# Designing a nanobody against a DNA ligase BRCT domain

The target is the BRCT domain of DNA ligase from Campylobacter curvus: ITQNAFSGKSVVITGTLSRPRDEIKAELEGYGAKVVGSVSKKTDFVLAGSNAGSKLQKAVELGVRVIDEGEFERLKLEI

The starting nanobody, numbered sequentially along its chain: EVQLVESGGGLVQAGGSLRLSCVASGINVSTNLMAWYRQPPGNERDWVATIWGDYIDYADSVKGRFTVSRDNAKNTLYLQMNSLEPEDTATYYCWDNRNQIWGQGTLVTVSS

Predicted structure:
């Protein structure tokens, strides 16, 4: 079935993205990700758009991987 | 392979300055989210500074004293540390967020 960069992953979305946040969330959930509201040490990715604020800062402080929309699109191509 | 090598640490008197370097291989410091952390003896690793494209941010404890920068031609990240205090004593680590890779660290000791 699905082996992809997002399956089983915990993801936080922050900042302003090129598409509505709800669309991005639904897409991630369709790939098997769990979209959560807070960054923790258990978070696998933070998807950061422009003007990402405290959640980006928290991700860096906790050592959580941060990707931008370009990287998100690139990872989708690997599905 | 991705590799980060820190250097420039040493013993310095309070009030002094040091510049740390992080030479990167296998990644592009100009595009990746890069950061400096430090680990004081016997303590947890603390975030110090971040650079990602034009985005730069600092921990409150170092604002105004530390400056992060990079030289894209040398694929090298720098941390300029001024007005050093004994509480800045730590092993300093360079970090590449994309690959989740740390360097080996460089020790900075600030004596009073």
């Amino acid at each position: 079935i699905t082996q992809n960069a997002f399956s089983g992953k915990s993801v936080v979305i922050t900042g302003t993205l090129s598409r509505p946040r709800d669309e991005i969330k639904a897409e991630l959930e369709g790939y098997g990700a769990k979209v959560v509201g807070s960054v923790s040490k258990k978070t696998d990715f933070v998807l950061a758009g422009s003007n990402a604020g405290s959640k980006l800062q928290k991700a860096v402080e906790l050592g959580v991987r941060v990707i931008d929309e370009g990287e998100f699109e690139r990872l989708k191509l690997e599905i | 392979e991705v590799q980060l090598v820190e250097s420039g640490g040493g013993l310095v008197q309070a009030g002094g300055s040091l510049r740390l370097s992080c030479v990167a291989s296998g990644i592009n410091v100009s595009t990746n989210l890069m950061a400096w952390y430090r680990q004081p003896p016997g303590n947890e690793r603390d975030w110090v500074a971040t650079i990602w494209g034009d985005y730069i941010d600092y921990a409150d404890s170092v604002k105004g004293r530390f400056t992060v920068s990079r030289d894209n031609a040398k694929n090298t990240l720098y941390l300029q540390m001024n007005s050093l205090e004994p509480e800045d004593t730590a092993t300093y680590y360079c970090w590449d967020n994309r690959n989740q890779i740390w360097g080996q660290g460089t020790l900075v000791t600030v004596s009073s």

All structures and binding effects described here come from computation, not from measurement.

## 1. What does Q100W do in CDR3?

Predicted binding is weaker, so the starting design remains the template, the best so far. The binder's Q100 hydrogen-bonds to the backbone of target G63. With tryptophan there is no reliable pose, perhaps because a bulky ring cannot stand in for the flexible amide.

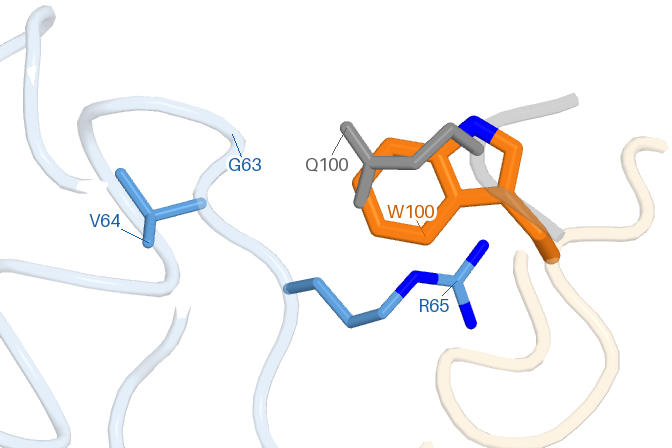
Q100W near target G63, V64 and R65, with the old side chain gray, the new one orange and the target's residues blue. In every panel, a dashed line is a polar contact in that particular model; the discussion ignores those that don't recur across predictions.

## 2. How does Q100Y compare?

It ranks worse than the template. Tyrosine offers a hydroxyl, but on a rigid ring that may not reach target G63 as glutamine does. The pose is too uncertain to confirm this.

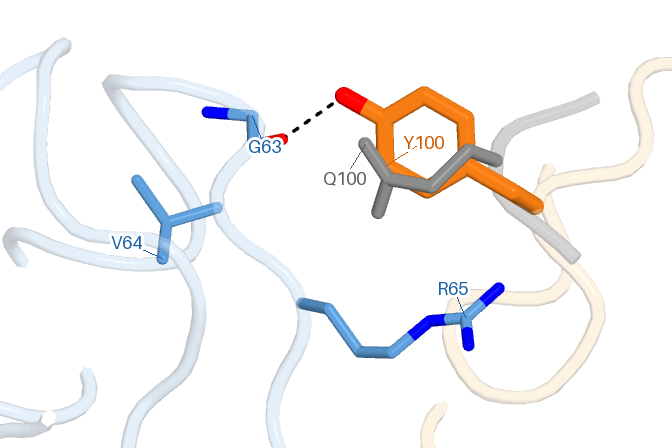
Q100Y beside target G63, V64 and R65.

## 3. What happens with N97Y?

The modelled interaction gets much weaker. N97, in the binder's CDR3, hydrogen-bonds to the backbone of target V64 and V66 and rests against R65 and V66. Tyrosine gives no dependable pose, and plausibly cannot reproduce the short amide's bonding.

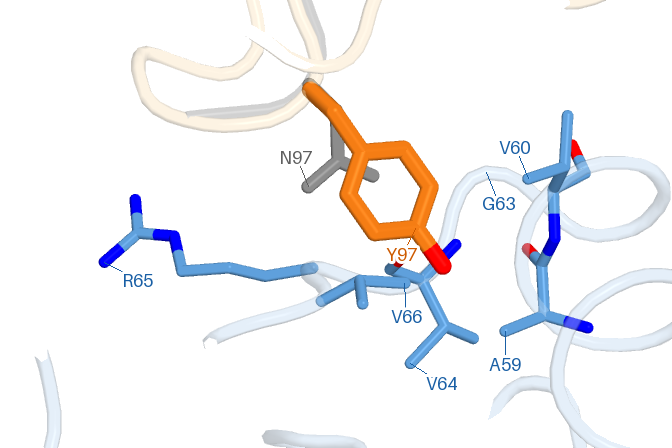
N97Y, laid onto the earlier design's pose, near target V60, G63, V64, R65 and V66.

## 4. What about the smaller N97V?

This ranks far worse, and the binder's placement is uncertain. Valine is close to asparagine in size, but its side chain cannot hydrogen-bond to the target backbone, suggesting that compactness alone is not enough.

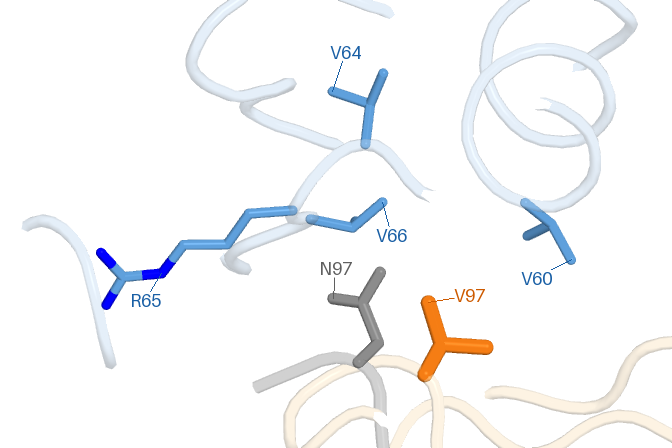
N97V with target V60, V64, R65 and V66.

## 5. What does W52V do in CDR2?

Predicted binding weakens. The binder's W52 lies across target A48, L56, V66 and D68, whereas valine only grazes L56. Binder Y55 also shifts from target L56 to G53. Valine seems too small to cover this largely nonpolar patch.

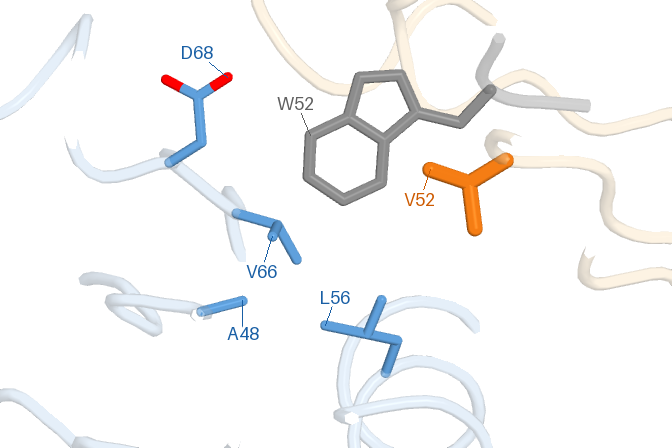
W52V with target A48, L56, V66 and D68.

## 6. How does R98K fare?

It ranks about the same, and the template stays. R98, in CDR3, forms a salt bridge with target E71 but lies near the like-charged R74. Lysine keeps that positive neighbour and loses the bridge, while its backbone hydrogen-bonds to target R65. The exchange may roughly balance out.

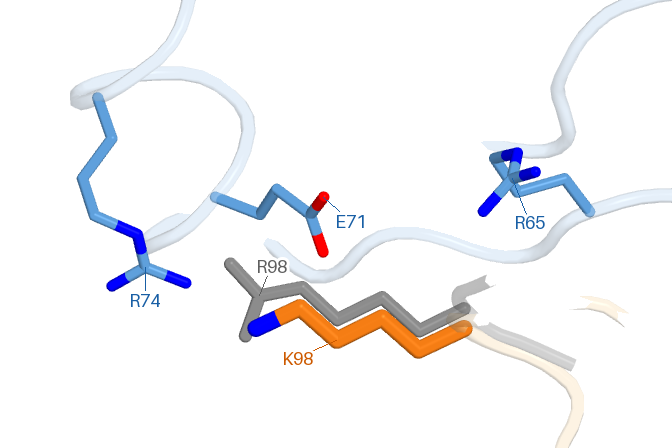
R98K near target R65, E71 and R74.

## 7. What is the effect of W52Y?

The modelled interaction is essentially unchanged, so tryptophan stays. Tyrosine gives up target A48 and D68 but still sits against L56 and V66. An aromatic ring over those hydrophobic side chains appears sufficient.

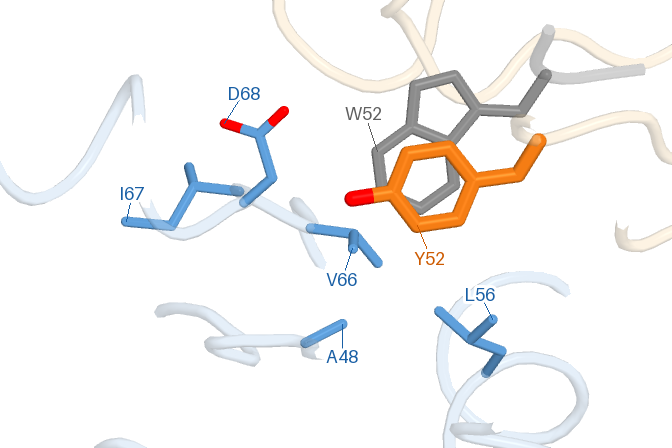
W52Y with target A48, L56, V66, I67 and D68.

## 8. What do L33F/R98P do together?

Predicted binding is much weaker, with no trustworthy pose. The binder's L33, in CDR1, nestles against target V60 and V66, where phenylalanine might be crowded. Proline cannot make R98's salt bridge to target E71 and may distort CDR3. Either substitution could be responsible.

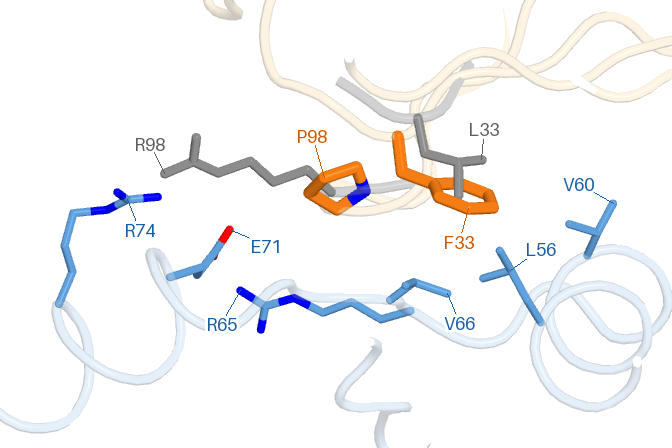
L33F/R98P near target L56, V60, R65, V66, E71 and R74.

## 9. How does Y55L/R98Y fare?

The pair ranks better and becomes the template. In CDR2, Y55 leaned on target L56, which leucine merely brushes. In CDR3, Y98 replaces the salt bridge with hydrogen bonds to target E71 and R74 and lies against R65, I67 and E71. Binder W95 loses touch with target V60.

A neutral ring with a hydroxyl plausibly suits this mix of charges, but the gain cannot be assigned to either substitution alone.

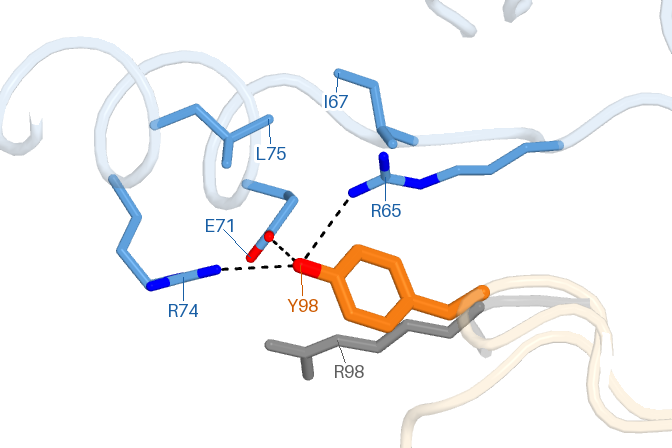
R98Y with target R65, I67, E71, R74 and L75.

## 10. What happens with N97R/Y98R?

The modelled interaction becomes far weaker, and no pose can be trusted. The binder gives up N97's backbone-binding amide and Y98's ring, placing positive charges near target R65 and R74. Repulsion may contribute, though the substitutions are not separated here.

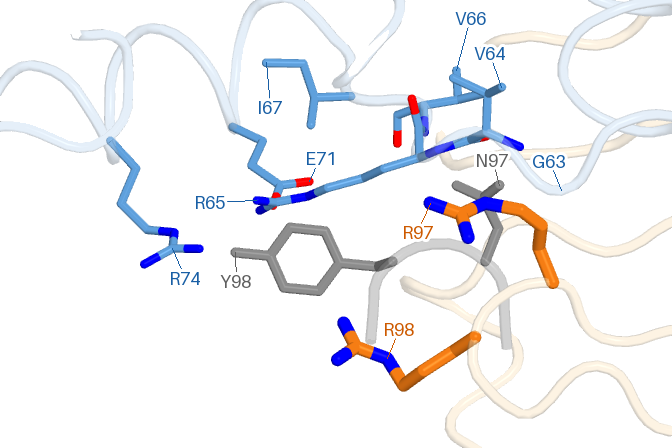
N97R/Y98R near target V64, R65, V66, I67, E71 and R74.

## 11. What does T50F change?

Predicted binding is stronger, and F50 joins the template. Threonine at this CDR2 position hardly reaches target V60. Phenylalanine settles against L56 and V60 on the target helix, probably burying hydrophobic surface that the small side chain left uncovered.

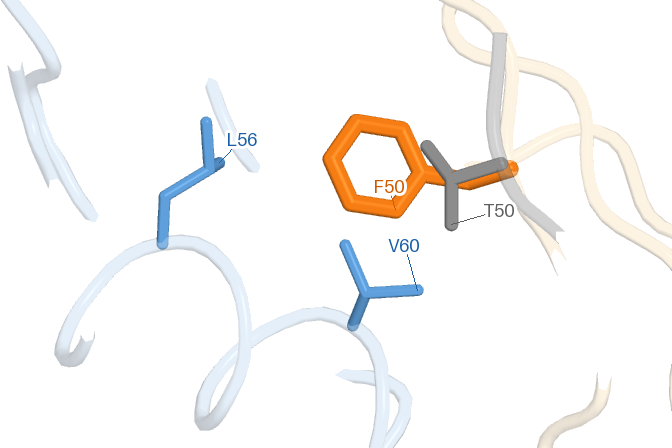
T50F beside target L56 and V60.

## 12. What does W95F do in CDR3?

It ranks better and is carried forward. Tryptophan rested on target G63, while phenylalanine makes only glancing contact there, and binder N97 stops packing against target V66. These contacts do not explain the gain.

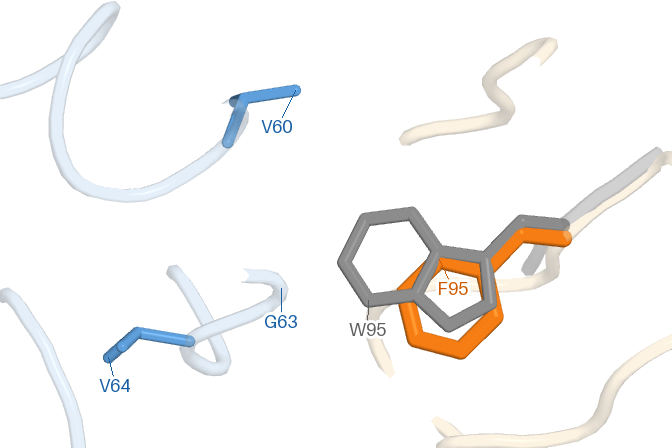
W95F near target V60, G63 and V64.

## 13. How does W52E fare?

The modelled interaction gets much weaker. In the present template, binder W52 covers target A48, V66, I67 and D68, whereas glutamate holds no lasting contact. A negative charge probably suits neither the nonpolar patch nor the acidic D68.

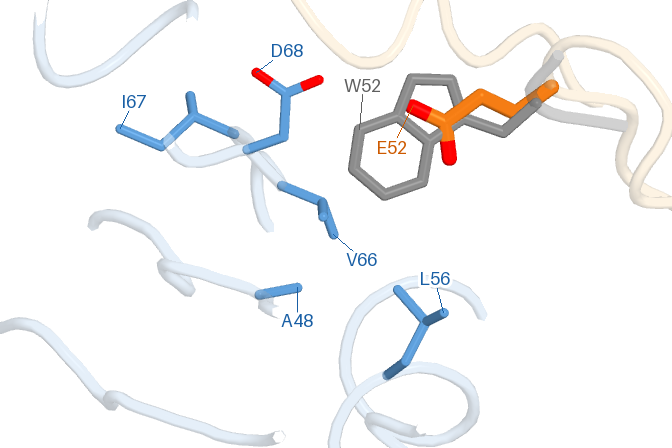
W52E with target A48, L56, V66, I67 and D68.

## 14. What is the effect of N97H?

Predicted binding is far weaker. Histidine still hydrogen-bonds to the backbone of target V64, but now bonds to V66 through its own backbone. It lies against V60, G63 and V66 instead of R65, and binder F95 moves onto target G63. The added packing apparently cannot replace asparagine's bonding geometry.

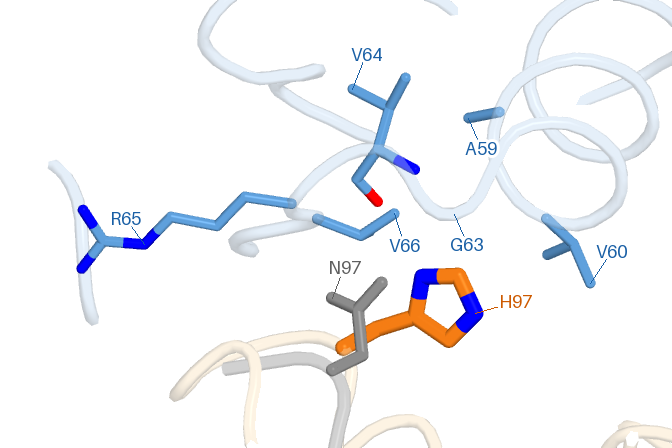
N97H among target A59, V60, G63, V64, R65 and V66.

## 15. What do W52F/N97L do together?

They rank far worse. Binder F52 keeps target A48 and gains L56 but leaves V66, I67 and D68. Binder L33 also gains target L56. L97 sits against target V60 and V66, with a backbone-to-backbone bond to V66 but no side-chain hydrogen bonds. Earlier trials make the missing amide a likely cause, though W52F may contribute.

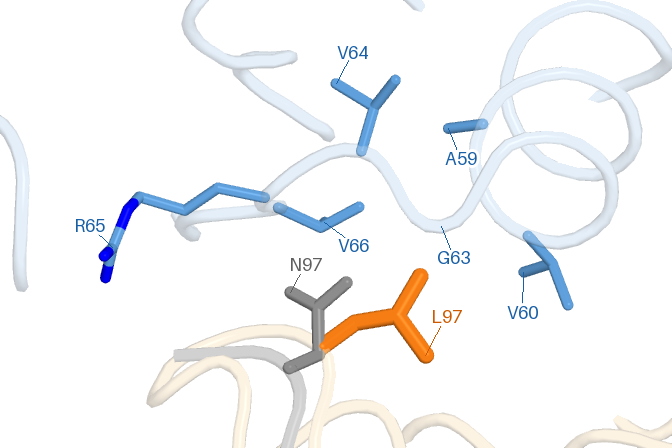
N97L among target A59, V60, G63, V64, R65 and V66.

## 16. What does Y98R do on its own?

Predicted binding is about level, and Y98 stays. Tyrosine lies against target I67 and E71 and hydrogen-bonds to E71. Arginine trades this for a salt bridge with E71, near the like-charged R74. Each keeps a backbone hydrogen bond to target R65.

The tie cautions against crediting tyrosine alone in trial 9 and points toward N97R as the problem in trial 10, although the template has since changed.

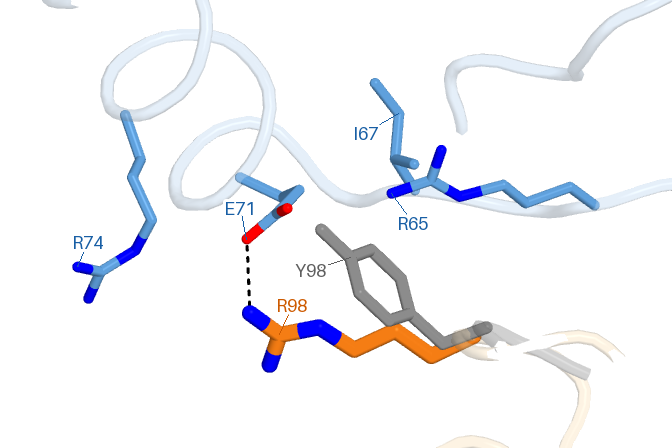
Y98R with target R65, I67, E71 and R74.

## 17. How does N97Y fare in the present template?

The modelled interaction is much weaker. Tyrosine hydrogen-bonds to the backbone of target V60, lies against V60, G63 and V66, and pairs backbone to backbone with V66. Asparagine's side-chain bonds to V64 and V66 are gone. Binder L33 also loses target V60, and binder W52 loses target V66 and I67, suggesting that the ring disturbs neighbouring contacts.

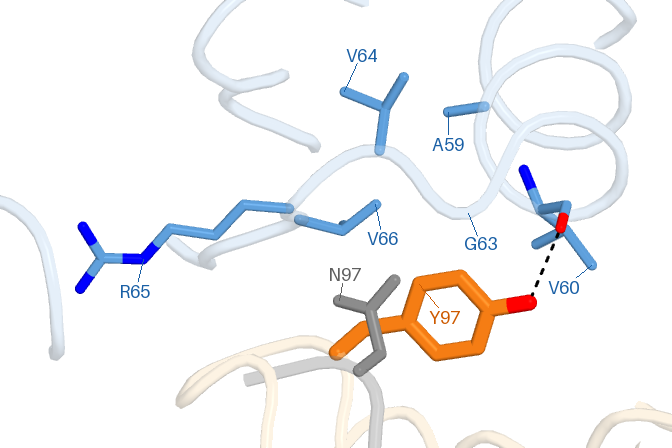
N97Y among target A59, V60, G63, V64, R65 and V66.

## What does this target want from a binder?

The best design carries T50F/Y55L/W95F/R98Y and ranks far better than the start, with a confidently predicted interface.

Its sequence is: EVQLVESGGGLVQAGGSLRLSCVASGINVSTNLMAWYRQPPGNERDWVAFIWGDLIDYADSVKGRFTVSRDNAKNTLYLQMNSLEPEDTATYYCFDNYNQIWGQGTLVTVSS

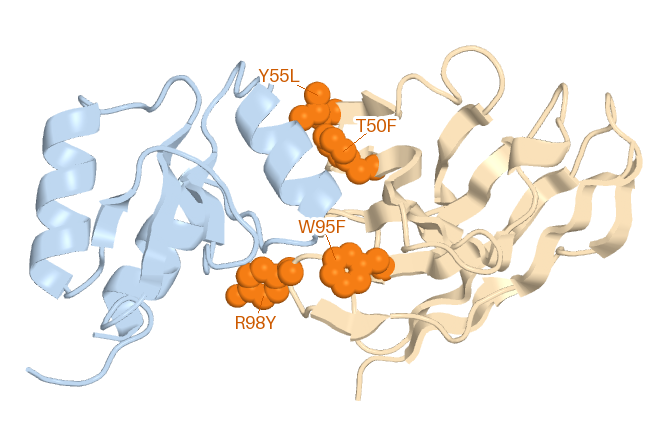
The final complex, with the target pale blue, the binder pale orange and the side chains that differ from the start as orange spheres.

The predictions favor hydrogen bonds to the backbone of the target's G63–V66 loop. Binder N97 matters most, as every design replacing it ranks far worse. Binder Q100, bonded to target G63, is preferred to tryptophan or tyrosine.

They also favor hydrophobic cover for target L56, V60 and V66. On the binder, that means phenylalanine at 50 and tryptophan or tyrosine at 52, supported by L33 and the framework's W47. Framework Y37, never varied, hydrogen-bonds to the backbone of target V60.

Binder position 98, facing target E71, is more permissive: tyrosine and lysine each match arginine when compared with it. Phenylalanine is preferred to tryptophan at 95 for unclear reasons, and L55 is supported only as part of a pair.

The predictions argue against a small or acidic side chain at binder position 52, large rings at 100, the L33F/R98P combination and, above all, trading the amide at 97 for extra packing.